# Mutating a minibinder against a Chloroflexota methyltransferase domain protein

The target was the methylated-DNA-[protein]-cysteine S-methyltransferase DNA binding domain-containing protein from Chloroflexota.

Target sequence: MTFREKILSKHDLPKIKKAPKTWGGGSMLIPHPASVMNLIDLIPKKQILDIVTFRSILALQHDVDICCPLTTGIFVKHVVQGYQEGSIRTPYWRVLKAKGALNEKFPGGIDGHKDQLICDGLSIIQKRKKHYVEKYRDFLFAVK

Starting binder sequence: SDALRKMAKEMLDEIREYGGPFLTPKEFDAFTKAIVKVVEEFASSSSDDDDDDENTEKAFAKRLMDLADDFVASTDDDD

The two are predicted to dock like this:
Amino acid sequence: MTFREKILSKHDLPKIKKAPKTWGGGSMLIPHPASVMNLIDLIPKKQILDIVTFRSILALQHDVDICCPLTTGIFVKHVVQGYQEGSIRTPYWRVLKAKGALNEKFPGGIDGHKDQLICDGLSIIQKRKKHYVEKYRDFLFAVK
Amino acid sequence: SDALRKMAKEMLDEIREYGGPFLTPKEFDAFTKAIVKVVEEFASSSSDDDDDDENTEKAFAKRLMDLADDFVASTDDDD
Repeated sequence: MTFREKILSKHDLPKIKKAPKTWGGGSMLIPHPASVMNLIDLIPKKQILDIVTFRSILALQHDVDICCPLTTGIFVKHVVQGYQEGSIRTPYWRVLKAKGALNEKFPGGIDGHKDQLICDGLSIIQKRKKHYVEKYRDFLFAVK
Repeated sequence: SDALRKMAKEMLDEIREYGGPFLTPKEFDAFTKAIVKVVEEFASSSSDDDDDDENTEKAFAKRLMDLADDFVASTDDDD
């Protein structure tokens, strides 16, 4: 079974649950993995979403307080794995860590992620040991 | 530190229920170990010079959220 097939499979998702106290309580979305992939697919060249903004969009679309960080991250990982095996073409590199940081765990590490973003037309800066999309807020994708 | 362990356990239980079908046992174990390490760091650290436990718990909760957000793509070799 490919990662694309896993993502598009039937799941008992999405679910809305009570958030753990450690994440502020309130209502929490456990998203369908296809919803994660579809949101990434909407991000055009030269635009990005940091993972915090990404989750906020999903939460807003479902009228809940938060979107679960772990399951969202797992589903992004499945999209990346699908891309590596050739079953998914979703532009996963347009999803950044908080505050526009590059993700060292993406294929090719920091250098690979940097190359993909530069090919999109974005500029990368280094602050100490971390790399960021320069002025990342100017390139945040706005869902309509 | 006992409060922090309880917070971490609560988080892991919720994630096991909802994230578990999407994680290999190896991935879940790796995440659990990362959370335990954060608990140990906060329990042994004196970085709570902010004068109260509420600030320590907020910092801990933020660190766990950051850890979860950083668990986006694994370089695991369990294929």

Every structure and binding outcome here was predicted from a modelled interface, not measured.

## 1. M11N + V72M

In the starting binder, which served as the first reference, M11 on helix 1 lay against target W23, and V72 on helix 3 touched target V76 and F106. Swapping in M11N + V72M gave a stronger predicted binder, which became the reference.

N11 hydrogen-bonded to target T22 and W23, while M72 reached target I51, V76 and K97. Either the new polar bonds or methionine's longer reach may have helped, but neither mutation was tested alone.

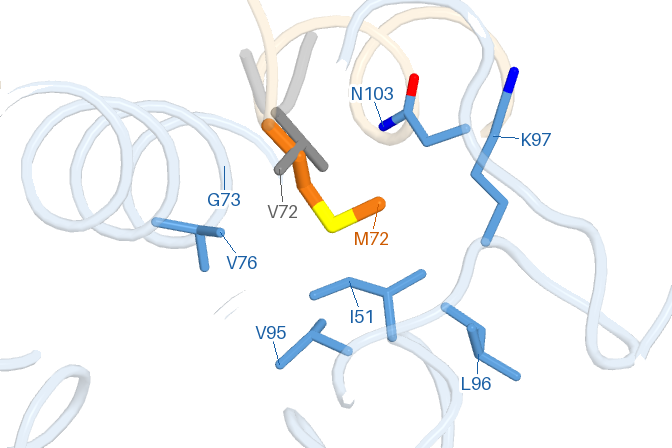
V72M, with the old side chain in gray, the new in orange, and target residues including I51, V76 and K97 in blue. Dashes in these pictures mark polar contacts in a single prediction; the text goes by what most predictions agree on, which may be fewer bonds.

## 2. A61N

Binder A61, on helix 3, rested against target T22. Predicted binding moved downward with A61N, and the reference stayed.

N61 still touched T22 but found no new partner, and binder N11 lost its hydrogen bond to target W23. The larger side chain may have disturbed this patch without offering anything in return.

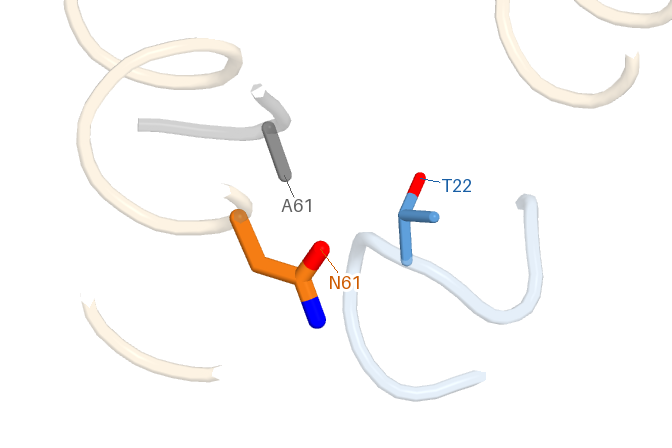
A61N beside target T22.

## 3. A61R

This candidate put arginine in place of the same alanine beside target T22. With A61R, the binder's modelled hold loosened, so alanine was retained.

R61 hydrogen-bonded to the backbone of target K21 and T22 and lay against W23. However, binder E14 lost its salt bridge to target K17, the binder's loop lost touch with target K6, and binder D70 approached the like-charged target E104. These distant costs probably outweighed the local gain.

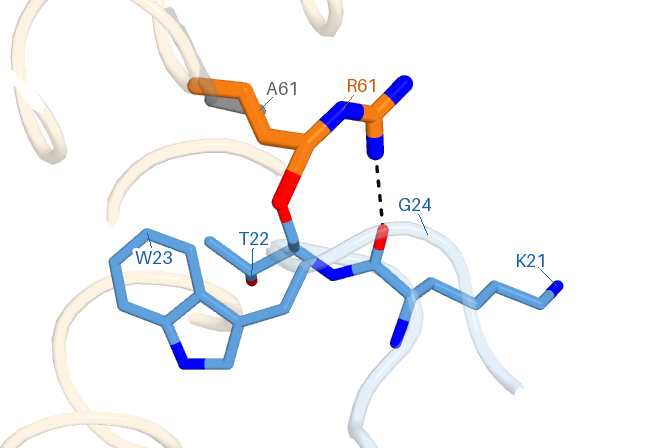
A61R with target K21, T22, W23 and G24.

## 4. E10I + Y18Q

On binder helix 1, E10 touched target P20, and Y18 nestled among target L13, K15, K17 and I30. E10I + Y18Q left a far weaker predicted binder and was discarded.

The candidate could not be placed reliably, so its contacts were unknown. Glutamine plausibly could not replace tyrosine's broad ring, although E10I may also have contributed.

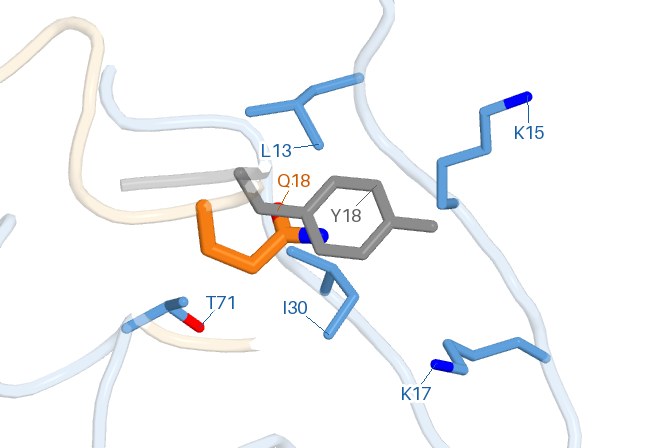
Y18Q, overlaid on the reference pose, near target L13, K15, K17 and I30.

## 5. A68I

Binder A68, on helix 3, sat against target P69 and L70. Introducing A68I weakened predicted binding, and the reference stood.

I68 also reached target W23, but the binder shifted: its N11 stopped packing against target T22 and L70, and its E14 lost the salt bridge to target K17. Branched isoleucine was probably too bulky for such a close approach.

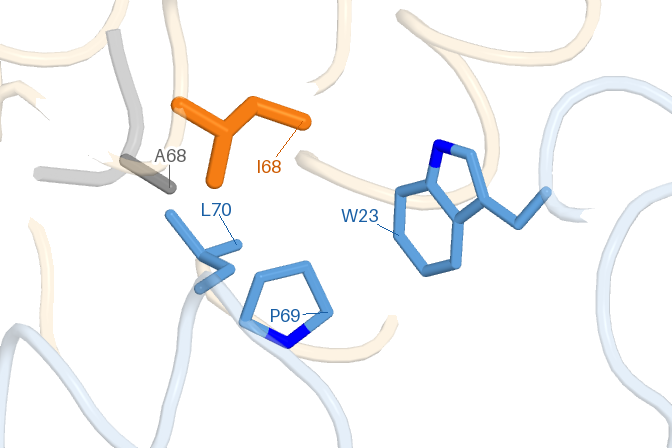
A68I against target W23, P69 and L70.

## 6. E14K + I15A + E27V

Binder E14 and E27 formed salt bridges with target K17 and K77, respectively, while binder I15 touched target L70. The predicted direction for E14K + I15A + E27V was sharply downward, and none was kept.

No dependable binding arrangement emerged. Reversing one charge, removing another and trimming a hydrophobic side chain could each have done harm.

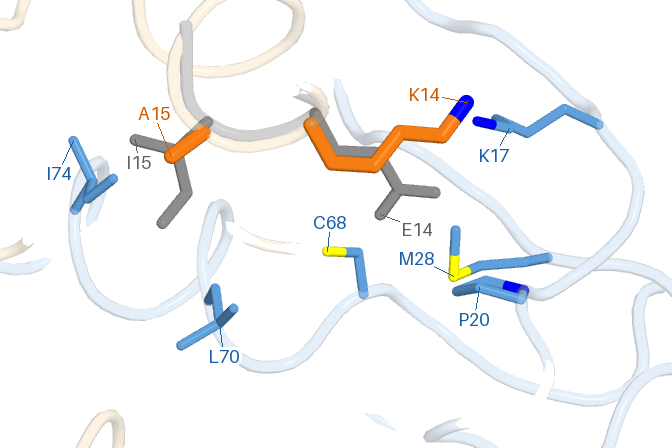
E14K and I15A, overlaid on the reference pose, near target K17, P20, L70 and I74.

## 7. E10S

Here serine replaced binder E10, which had leaned on target P20. With E10S, the computed hold slackened, so glutamate stayed.

The binder's position was too uncertain for contacts to explain the result. Serine is shorter and less favorable in helices, and either property might have mattered.

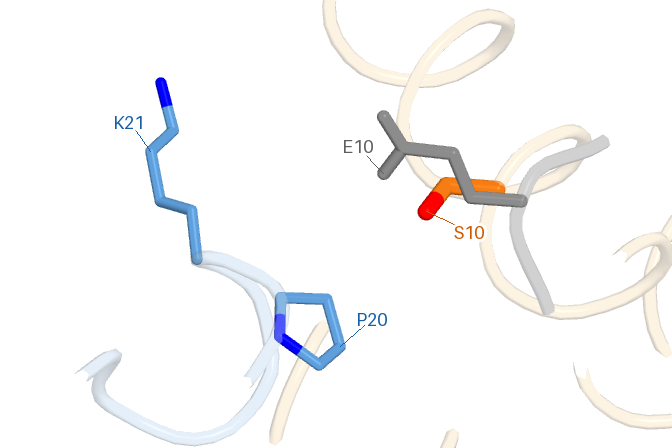
E10S near target P20 and K21.

## 8. I15E + A61L + F71T

Binder I15 and F71 both touched target L70, with F71 also covering target G73, and binder A61 met target T22. I15E + A61L + F71T left the binder much weaker in prediction and was dropped.

Modelling gave no trustworthy placement. Surrounding the target's hydrophobic L70 with charged and polar groups was a likely cost, but the individual effects could not be separated.

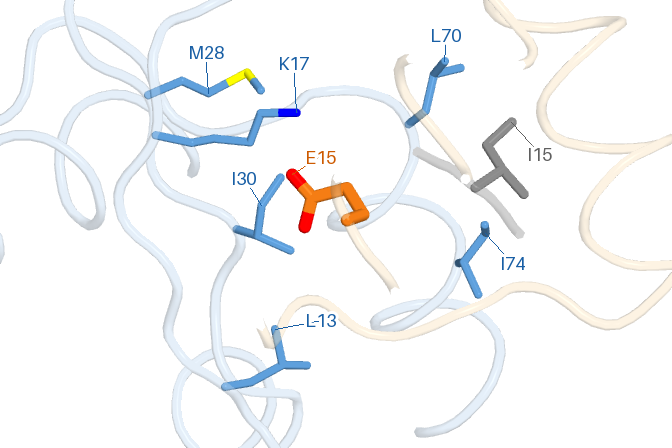
I15E, overlaid on the reference pose, near target M28, I30, L70 and I74.

## 9. F22Y

Binder F22, in the loop after helix 1, lay among target K6, H11, P33, F75 and H78. Swapping in F22Y produced a weaker predicted binder, leaving the reference unchanged.

Y22 touched only target L13 and F75, and binder P21 lost its backbone hydrogen bond to target K6. The pocket apparently could not accommodate the added hydroxyl.

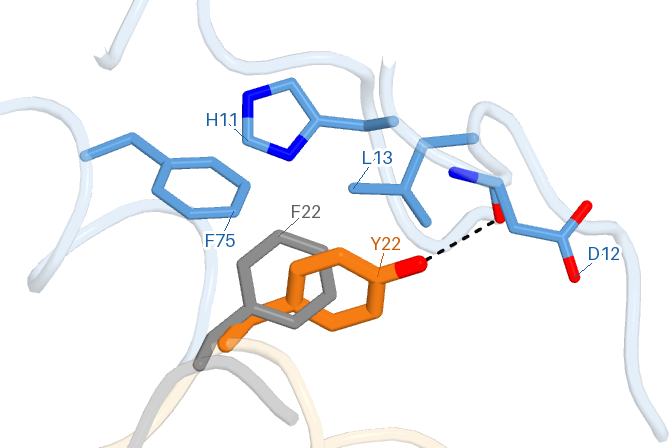
F22Y, with the reference binder overlaid on the new pose, near target H11, L13 and F75.

## 10. Y18T + F22H + L64Y

Binder Y18 covered the patch around target I30, binder F22 occupied the pocket by target F75, and binder L64 touched target W23. Expected binding fell steeply with Y18T + F22H + L64Y, and the candidate was set aside.

Its interface could not be modelled with confidence. Shrinking both aromatic anchors was a plausible cause, as was crowding at W23.

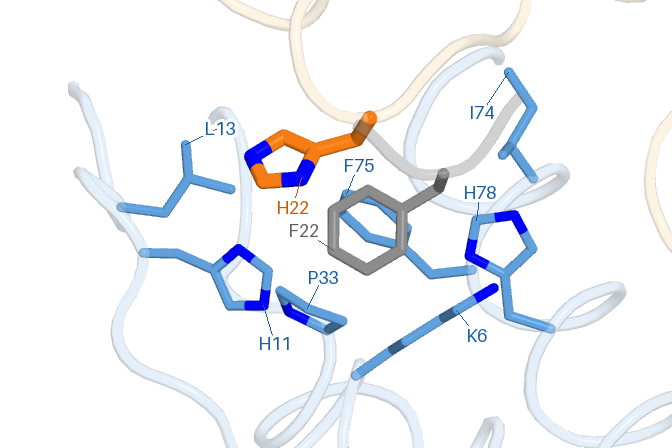
F22H among target K6, H11, P33, F75 and H78.

## 11. E14I + A61R + M65L

Binder E14 paired with target K17 and touched P20. On binder helix 3, A61 met target T22, and M65 lay against target W23 and P69. With E14I + A61R + M65L, the predicted hold tightened greatly, and this candidate became the reference.

I14 gave up the salt bridge but stayed on P20, R61 bonded to the T22 backbone and lay against W23, and L65 kept methionine's partners. Binder I15, E27 and F31 gained contacts with target I74, Q81 and K77, respectively. Because A61R alone had been unfavorable, the gain seemed to need E14I, M65L or both, perhaps letting arginine settle without disrupting other contacts.

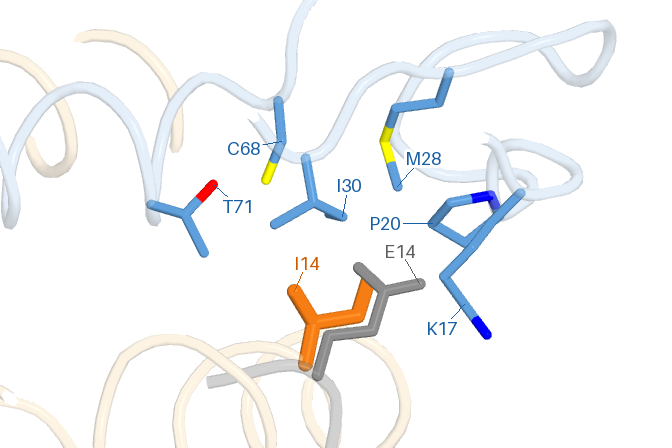
E14I near target K17, P20, M28 and I30.

## 12. E57I

Binder E57, on helix 3, formed a salt bridge with target K21. E57I left the binder stronger in prediction and was carried into the reference.

I57 lay against K21, and binder F60 now reached target T22. Lysine's long hydrocarbon stem offers a packing surface, which may have been worth more here than pairing with its charge.

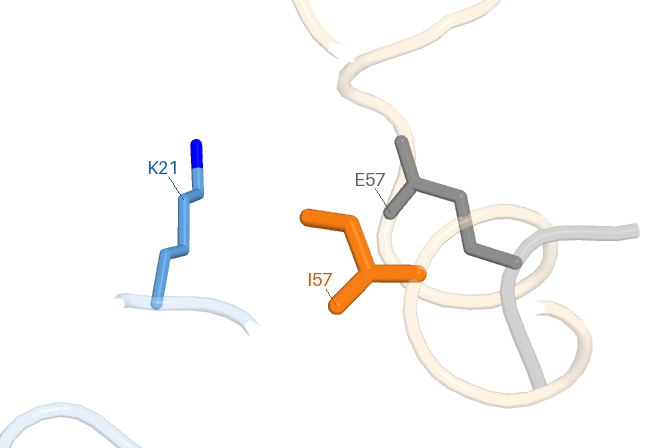
E57I beside target K21.

## 13. V36N + F71I

Binder V36, on helix 2, made no consistent target contact, whereas binder F71 covered target L70 and G73. Introducing V36N + F71I reduced predicted affinity, and neither was retained.

N36 likewise found no steady partner, and I71 traded target L70 for I74. Hydrogen bonds to target Q81 and A98 disappeared. Losing the flat ring may have hurt, or asparagine may have unsettled the binder's own fold.

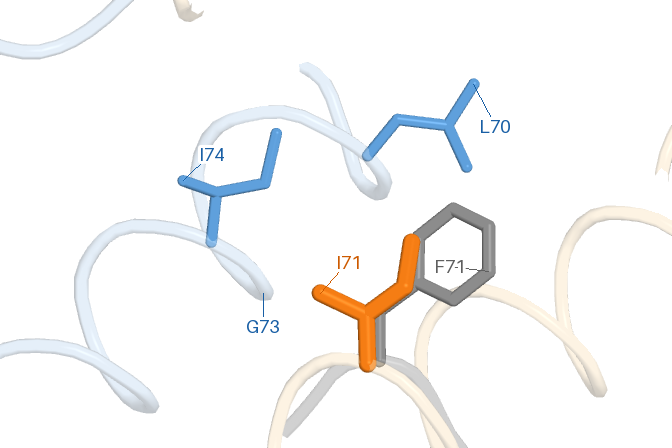
F71I with target L70, G73 and I74.

## 14. Y18L + M72A

Binder Y18 spanned target L13, K15, K17 and I30, while binder M72 contacted target I51, G73, V76 and K97. For Y18L + M72A, computed binding went far downward, and the reference remained.

L18 moved to target T71 and F75. A72 kept V76 and gained a backbone hydrogen bond with target K77, but binder E27 lost its links to target K77 and Q81. The smaller side chains probably left their original sites underfilled.

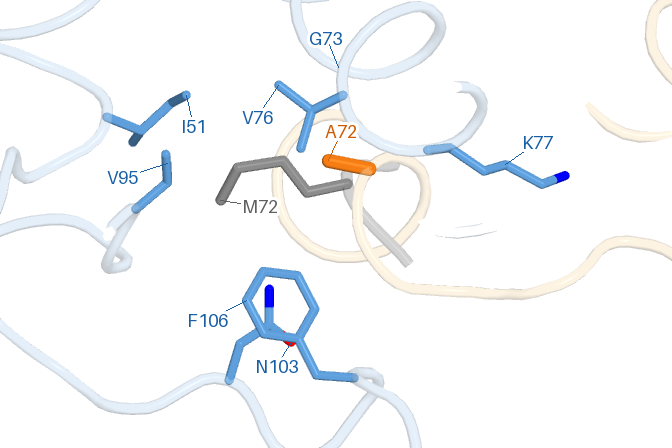
M72A near target I51, G73, V76 and K77.

## 15. E10S + F22H + M72Y

Binder E10 touched target P20, binder F22 sat in the pocket by target F75, and binder M72 lay against target I51 and V76. With E10S + F22H + M72Y, the modelled hold loosened greatly, so all were discarded.

S10 only grazed P20, H22 made hydrogen bonds in the pocket, and Y72 turned to target K77, N103 and F106. The new polar contacts apparently could not offset the lost packing, though no single mutation could be blamed.

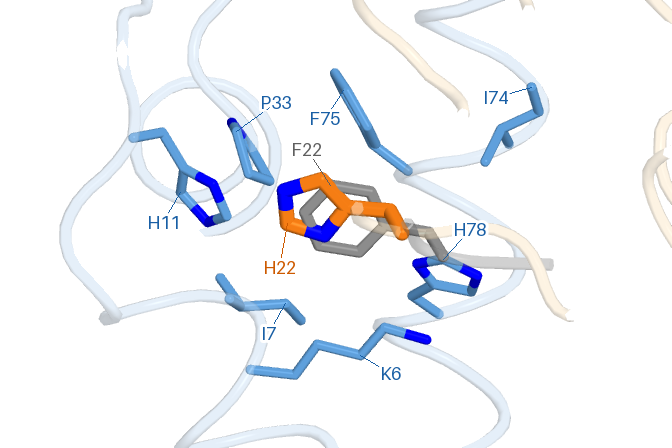
F22H with target K6, H11, P33, F75 and H78.

## 16. F60Q + D70E + F71M

On binder helix 3, F60 touched target T22, D70 paired with target K97, and F71 covered target L70 and G73. F60Q + D70E + F71M left a weaker predicted binder and was not adopted.

E70 paired with target K97 and K105, and M71 kept phenylalanine's partners. However, Q60 scarcely reached T22, and binder M72 lost target G73. Poorer packing probably cost more than the added salt bridge supplied.

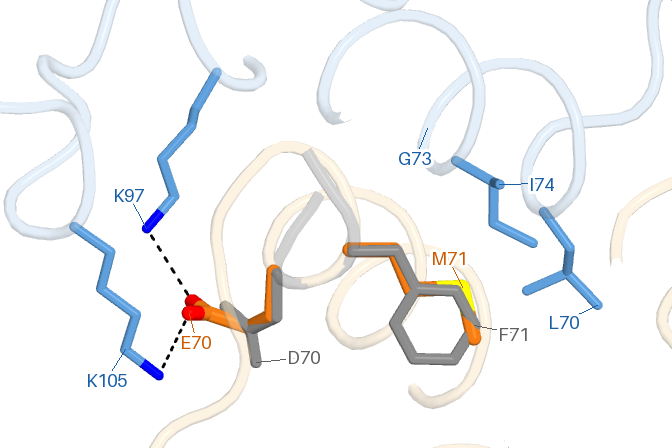
F71M and D70E near target L70, G73, K97 and K105.

## What the predictions favored

The best design was candidate 12, carrying M11N + E14I + E57I + A61R + M65L + V72M. It had a confidently modelled interface and far stronger predicted binding than the start.

Final binder sequence: SDALRKMAKENLDIIREYGGPFLTPKEFDAFTKAIVKVVEEFASSSSDDDDDDENTIKAFRKRLLDLADDFMASTDDDD

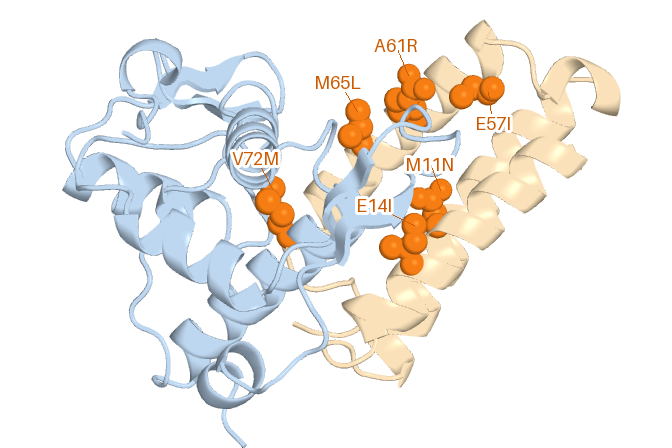
The final complex, with the target pale blue, the binder pale orange, and side chains that differ from the start as orange spheres.

Around the target's P20 to W23 loop, the predictions favored hydrogen-bonding side chains at binder positions 11 and 61, surrounded by hydrophobic I14, I57, F60, L64 and L65. Arginine at 61 was favored only in combination. Around target L70, they favored nonpolar binder I15 and F71 and a small residue at 68.

Binder Y18 and F22 supplied aromatic anchors, with phenylalanine preferred over tyrosine at 22, and flexible binder M72 reached target I51 and V76. Binder E27 and D70 matched target K77 and K97, and glutamate was preferred to serine at binder position 10.

The predictions argued against bulk at 68 and, on evidence from combined mutations only, against shrinking the anchors or making hydrophobic contacts polar. An extra salt bridge or hydrogen bond did not ensure better predicted binding when packing elsewhere was lost.